# Mutating a minibinder against a CopY family transcriptional regulator

The target is a CopY family transcriptional regulator from Maricaulaceae.

Target sequence: MTTEPNPSELEVLKALWSSQRLSAREIHDRIGEAQDWSYSTTRTVIQRMVDKGLVHKDSVHGLAVFAAADRKVDLISRLVRSFTARVLEADPSALPASAFAGSRLLDEAERAELDALLKAGAGGSSDNDNEEEAGQ

Starting minibinder: SPFLSPDESTAELRRYAAMKAIEAMEKAMAALEAAEPGSEEAEALIKEIDWLIMIYDQFFNEPSPRVDEVKKKLKKQKQ

Predicted complex (target, then binder):
């Protein structure tokens, strides 16, 4: 589970995190123009992301649909940990999430969950309780 | 440091992290410019620079002529 997206793949994941499941056409309608992709390119990228484990493929009433393999905060937590370890050469469990959370990528609840995940450090779940949650 | 006020500590850490990202992508770009085009090393450096730019844009999102220059150079290298 150490697969990290490239910039174009992150845009696909953003579309998928905004909705629980999308068809390839729905993904293309949301991001294809901004990426300057044909529909064929969109399908190829999605299939590569399935092969890399970033996206799960499923079927609803015979239509292929796709979902992000990771919750947004779980993937962002891995990116922050990787950046902190590789570039800052520091312990990510000691850092406040607000130093890394861009306002456009995470809402307030997601920032709070990221902070809890980073504070837990060594791979804790953030499911302590009451709230909002991870929803699992 | 985490023992200063949260606002002061956070802003300082963000600035430091953004600076380190810029330094890392510039170092990787210099290495890419020196690498043989199409080599395994060049491909790995392209992925590293893409990743660093993504981190910068997603987490720090501050205008930077240095980042803009790295993006411009990366486009040329991918040609």
């Amino acid at each position: 589970m150490t697969t990290e997206p490239n910039p174009s793949e992150l845009e696909v994941l953003k579309a998928l995190w905004s909705s629980q499941r999308l068809s390839a056409r729905e993904i293309h309608d949301r991001i294809g123009e901004a990426q300057d992709w044909s529909y064929s390119t969109t399908r190829t990228v999605i299939q590569r992301m399935v092969d890399k484990g970033l996206v799960h493929k499923d079927s609803v009433h015979g239509l292929a649909v796709f979902a992000a393999a990771d919750r947004k905060v779980d993937l962002i937590s891995r990116l922050v940990r990787s950046f902190t370890a590789r570039v800052l050469e520091a312990d990510p469990s000691a850092l406040p999430a607000s130093a890394f959370a861009g306002s456009r990528l995470l809402d307030e609840a997601e920032r709070a969950e990221l902070d809890a995940l980073l504070k837990a450090g060594a791979g804790g779940s953030s499911d302590n309780d009451n709230e909002e949650e991870a929803g699992q | 440091s985490p023992f200063l006020s949260p606002d002061e500590s956070t802003a300082e850490l963000r600035r430091y992290a953004a600076m380190k990202a810029i330094e890392a992508m510039e170092k990787a770009m210099a290495a890419l410019e020196a690498a043989e085009p199409g080599s395994e090393e060049a491909e790995a450096l392209i992925k590293e620079i893409d990743w660093l730019i993504m981190i910068y844009d997603q987490f720090f999102n501050e205008p930077s002529p240095r980042v803009d220059e790295v993006k411009k150079k990366l486009k040329k290298q991918k040609q």

All structures and mutation effects here come from computation, and none has been measured experimentally.

## Variant 1: L13Q+Q58D

The L13Q+Q58D change is predicted to be about neutral for binding, so the starting design remains the parent. Binder Q13 keeps the leucine's contacts with target L95 and P96 but loses A99, and binder A17 loses target F83. Binder Q58 lies against target L10 and hydrogen-bonds to K14. Aspartate trades these for a salt bridge to K14, but sits near the target's negative E11, which may offset the benefit.

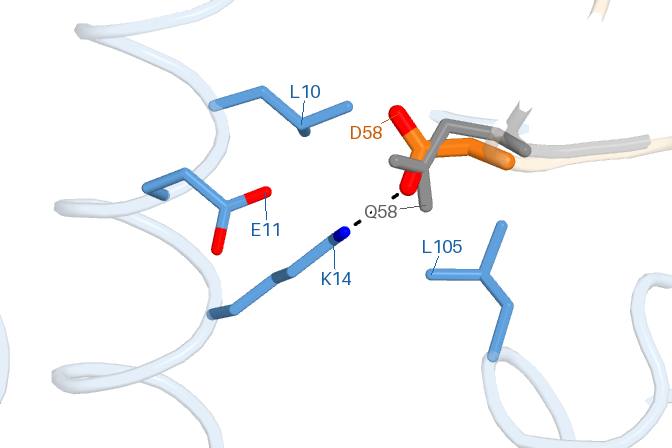
Q58D, with the old side chain in gray, the new one in orange, and target L10, E11, K14 and L105 in blue. The close-ups each come from a single predicted structure, whose polar contacts are dashed; the text goes by what most predictions agree on, which may be fewer bonds.

## Variant 2: M54K+F60H

Under M54K+F60H, predicted binding is far worse, and the parent stays. No reliable bound arrangement emerges, so only the old contacts offer clues. Binder M54 nestles among target P5, N6, P7, L10 and L79, while binder F60 meets target F83 and F100. Putting polar side chains into both largely hydrophobic patches is probably costly, though their effects cannot be separated.

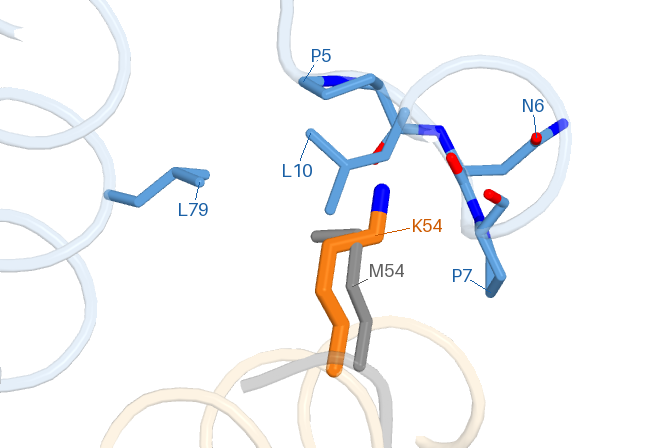
M54K overlaid on the parent's pose, with target P5, N6, P7, L10 and L79.

## Variant 3: M54K+Q58M

For the modelled complex, M54K+Q58M is an affinity-reducing change and is dropped. Binder K54 touches only target E4 and N6, leaving the hydrophobic residues that methionine covered. Binder M58 gives up target L10 and the hydrogen bond to K14 in favor of P5 and L79. The lysine may be avoiding burial and shifting the binder, and a new contact between binder W51 and target V87 does not compensate.

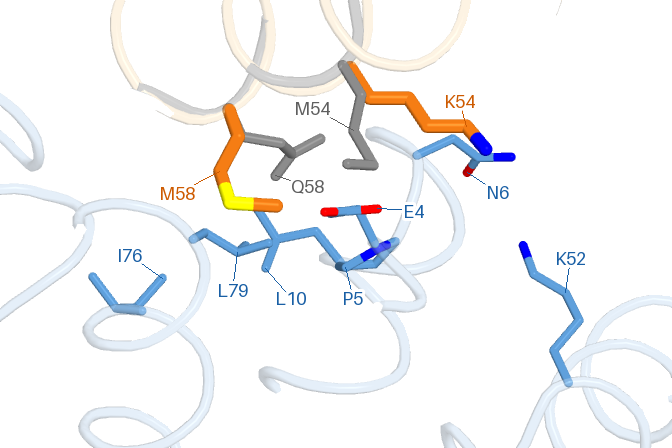
M54K+Q58M with the parent overlaid on the new pose, near target residues including E4, P5, N6, L10 and L79.

## Variant 4: T10V+F59L

The calculations predict that T10V+F59L strengthens binding, and it becomes the parent. In the binder's first helix, V10 loses threonine's hydrogen bond to target S98 but still rests against S98 and A99. In the second helix, F59 reaches target I76, L79, V80 and F100, whereas L59 keeps only F100.

Contacts appear elsewhere, however. Binder A17 meets target L95, binder W51 meets target V87, and binder N61 hydrogen-bonds to the backbone of target G102, although binder L13 loses target A99. The smaller leucine may let the helices settle more favorably, but either mutation could be responsible.

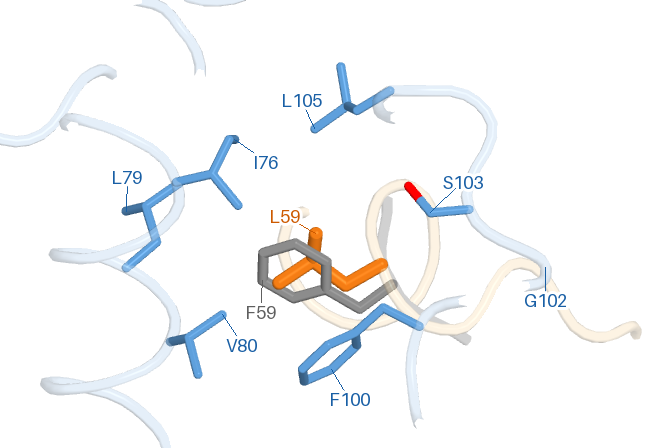
F59L among target residues including I76, L79, V80 and F100.

## Variant 5: A17Y+N61V

The A17Y+N61V change is predicted to hurt binding badly and is not kept. Binder A17 already touches target F83, L88 and L95, and tyrosine adds A99 and F100. More contact need not mean a better fit, since a large ring may crowd a space suited to a methyl group. Meanwhile, valine at binder loop position 61 still touches target R104 but loses asparagine's hydrogen bonds to that residue and the G102 backbone.

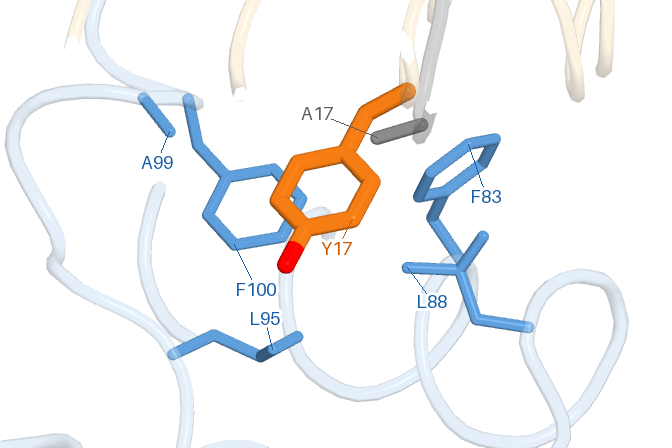
A17Y with target F83, L88, L95, A99 and F100.

## Variant 6: K20E+F60P

Following K20E+F60P, the binder is expected to bind much less tightly, so the parent stands. The variant cannot be placed on the target with confidence. In the parent, binder K20 leans on target L88, and binder F60 on target F83 and F100. Proline removes the aromatic ring and may distort the end of the second helix, making it the likelier culprit, though the charge reversal could contribute.

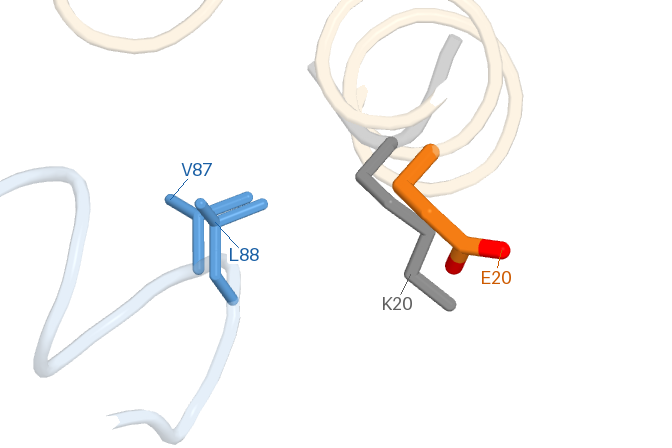
K20E superimposed on the parent's pose, beside target V87 and L88.

## Variant 7: M54I+Q58D

With M54I+Q58D, computed binding is better, and this becomes the new parent. Binder I54 stays hydrophobic, keeping target N6, P7 and L10 while exchanging L79 for P5. Binder D58 turns the hydrogen bond with target K14 into a salt bridge, again near the like-charged E11. It retains target L10 and a backbone hydrogen bond with S103, but loses L105.

Elsewhere, binder A24, D50 and W51 gain target V87, N6 and L79, respectively, and binder N61 stops resting against target R104. Q58D was part of a neutral pair earlier, which might point to isoleucine, but the parent and accompanying mutation both differed there.

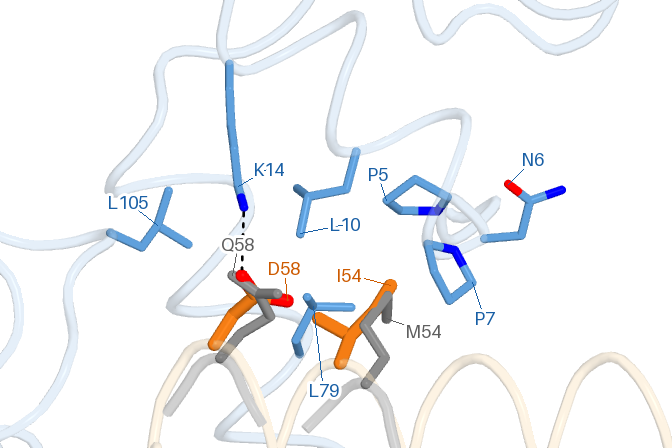
M54I+Q58D with target P5, N6, P7, L10, K14, L79 and L105.

## Variant 8: E48Y+L52F

E48Y+L52F is modelled as an affinity-reducing change and is set aside. Binder E48 forms a salt bridge with target R86, which tyrosine can lie against but cannot match in charge. Binder F52 keeps target F83 and adds V87, while binder A24 loses V87 and binder L13 loses target L95. Both the missing charge pair and displacement by the larger ring are plausible causes.

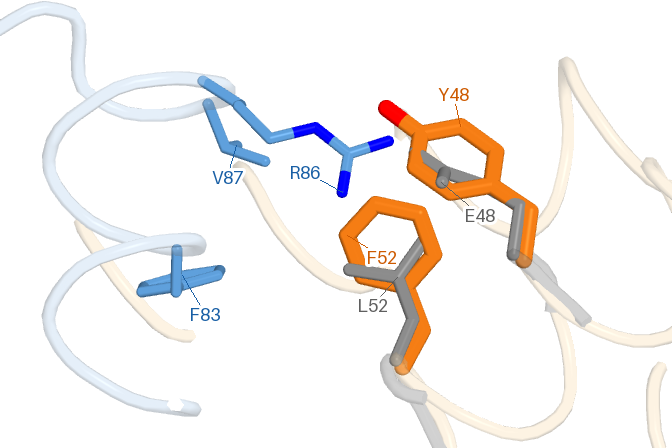
E48Y+L52F with target F83, R86 and V87.

## Variant 9: Y16F+D50E

Y16F+D50E is predicted to leave binding essentially unchanged, and the parent stays. Binder residue 16 only grazes target L88, with or without its hydroxyl. Binder E50 keeps target P7 but loses N6, and binder I54 loses target P5. These conservative swaps seem to disturb little that matters.

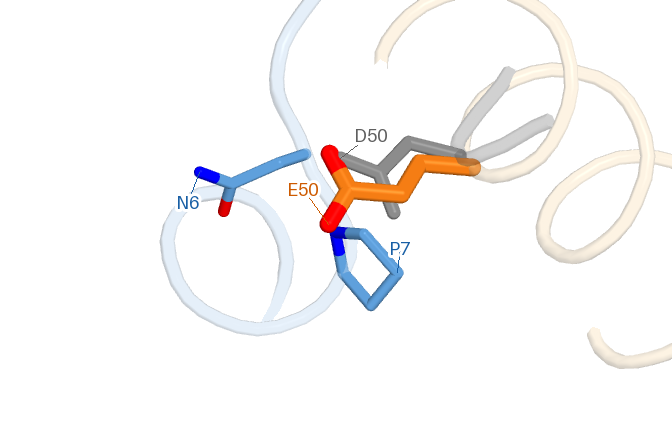
D50E beside target N6 and P7.

## Variant 10: R14Y+F60N

The R14Y+F60N change sharply hurts predicted binding and is discarded. Binder R14 lies against target A99 and hydrogen-bonds to its backbone, whereas tyrosine merely brushes it. Binder N60 makes no lasting target contact, abandoning F83 and F100. Binder V10, A17 and W51 also lose hydrophobic contacts, despite gains at L13 and N61. Losing the phenylalanine probably matters, as the histidine and proline variants also suggest, but it is not isolated here.

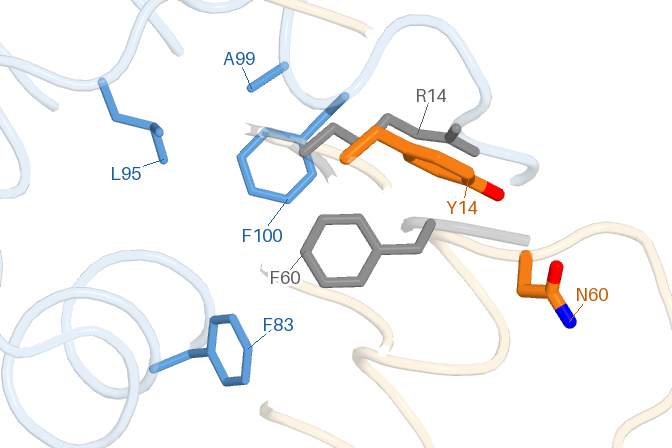
R14Y+F60N with target F83, L95, A99 and F100.

## Variant 11: A30D+W51A

Under A30D+W51A, modelled binding is about the same, so neither mutation is carried forward. Binder position 30 has no stable target contact either way. Binder W51 spans target L79, S82, F83, R86 and V87, while alanine scarcely reaches L79. Binder I53 picks up target P7, but the contacts do not really explain why losing so much packing costs so little.

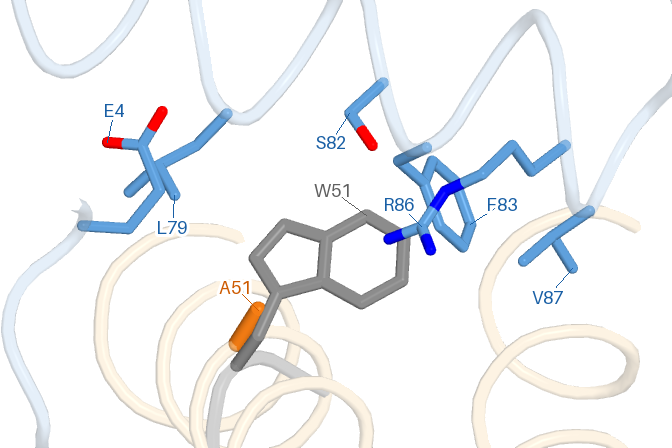
W51A with target E4, L79, S82, F83, R86 and V87.

## Variant 12: L13Q+K73R

In the computed complex, L13Q+K73R is roughly affinity-neutral, and the parent is retained. Binder L13 rests on target L95, while glutamine skims A94, L95 and P96. This spot may be exposed enough to accept a polar side chain. Position 73, in the binder's third helix, does not engage the target as either lysine or arginine.

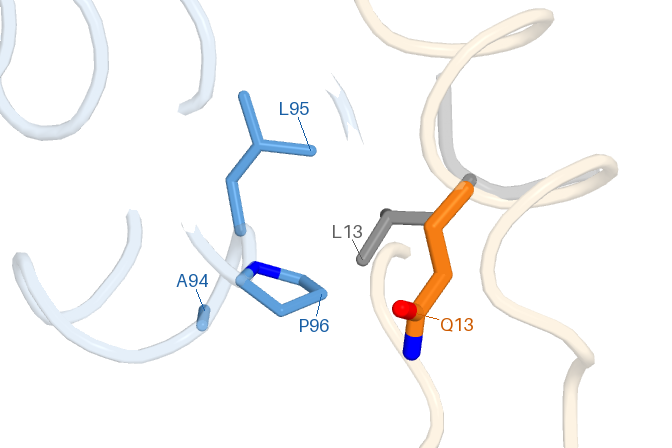
L13Q beside target A94, L95 and P96.

## Variant 13: A30D+D50E

The prediction for A30D+D50E is practically unchanged binding, so the parent carries on. Binder D30 remains out of contact, and binder E50 touches target N6 and P7 just as aspartate does. Either acid appears to fit at position 50.

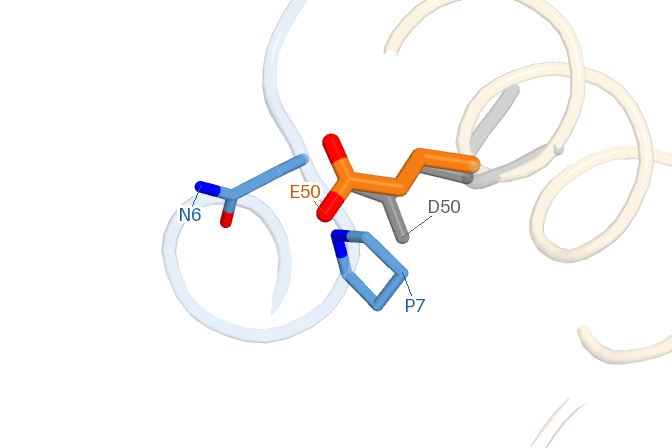
D50E with target N6 and P7.

## Variant 14: R14W+F60I

Following R14W+F60I, the binder is expected to hold the target less tightly, and the pair is dropped. Binder W14 preserves both the contact with target A99 and the hydrogen bond to its backbone. Binder I60 keeps target F100 but loses F83, and binder A17 loses target L95. This suggests that hydrophobicity alone is not enough at position 60, where a ring can bridge both target phenylalanines, although tryptophan may carry its own cost.

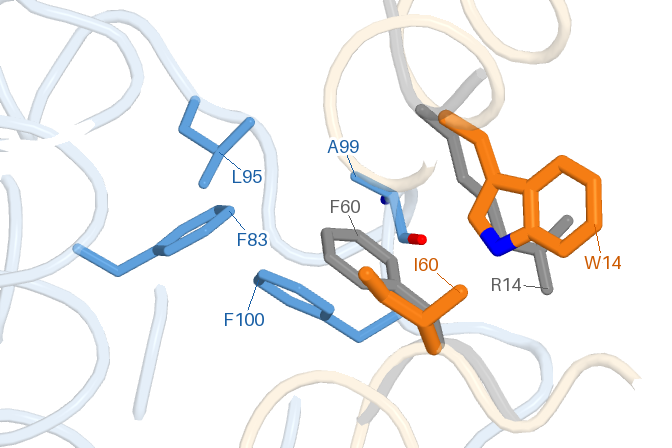
R14W+F60I with target F83, L95, A99 and F100.

## Variant 15: K20M+W51F

The K20M+W51F change is computed to be about neutral for binding, leaving the parent in place. Binder M20 contacts target L88 as lysine does, suggesting that the charge is dispensable. Binder F51 covers most of tryptophan's patch, exchanging target V87 for E4, while binder L59 loses target L106. The tolerance at position 51 agrees with the alanine variant.

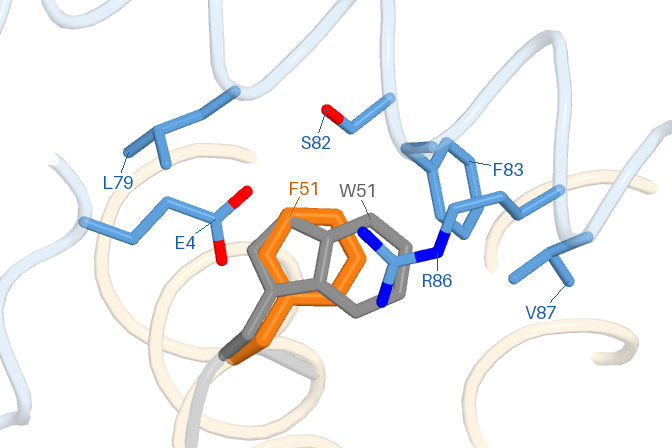
W51F with target E4, L79, S82, F83, R86 and V87.

## Variant 16: E48K+L59V

Under E48K+L59V, predicted binding is worse, and the parent is kept. Binder K48 loses the salt bridge to target R86, whose charge it now shares, and finds no other partner. In this parent, binder L59 reaches target I76, F100 and L106, but the shorter valine reaches only F100. Either loss could account for the decline.

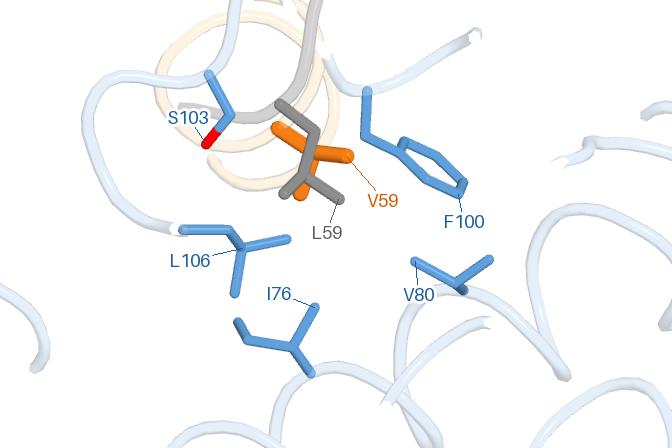
L59V with target I76, V80, F100, S103 and L106.

## The final design: T10V+M54I+Q58D+F59L

The best design is variant 7, which includes the mutations from variant 4. It is predicted to bind better than the start, with a confidently modelled interface.

Final sequence: SPFLSPDESVAELRRYAAMKAIEAMEKAMAALEAAEPGSEEAEALIKEIDWLIIIYDDLFNEPSPRVDEVKKKLKKQKQ

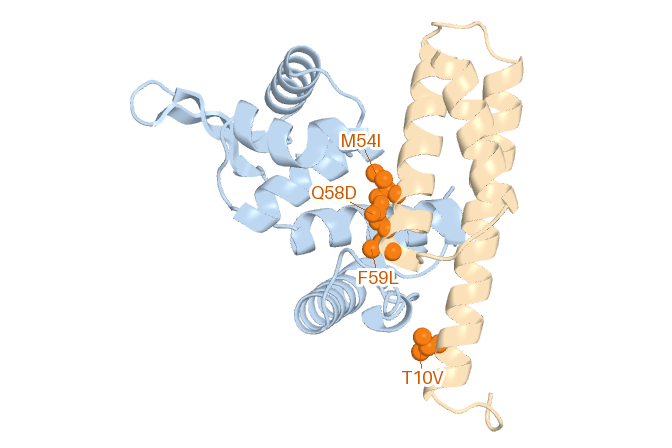
The whole final complex, with the target in pale blue, the binder in pale orange, and the side chains changed by T10V+M54I+Q58D+F59L as orange spheres.

## What this target wants from a binder

The predictions favor closely fitted hydrophobic side chains on the binder's first two helices. That means phenylalanine at 60 against target F83 and F100, leucine at 59 against target I76, F100 and L106, and isoleucine at 54 against target P5, P7 and L10. On the first helix, a small A17 faces target F83, L88 and L95, and V10 sits by target S98 and A99.

Around this core, the favored design pairs binder E48 with target R86 and binder D58 with target K14. Binder R14 and N61 hydrogen-bond to the target backbone at A99 and G102. Binder positions 13, 16, 30, 50, 51 and 73 appear to tolerate the substitutions tried, as position 20 does methionine.

The predictions argue against replacing binder F60, putting lysine at 54 or removing the acid at 48. With less evidence, they also disfavor bulky rings at 17 and 52 and valine at 59 or 61. Because every variant carries two mutations, these preferences for individual positions remain inferences.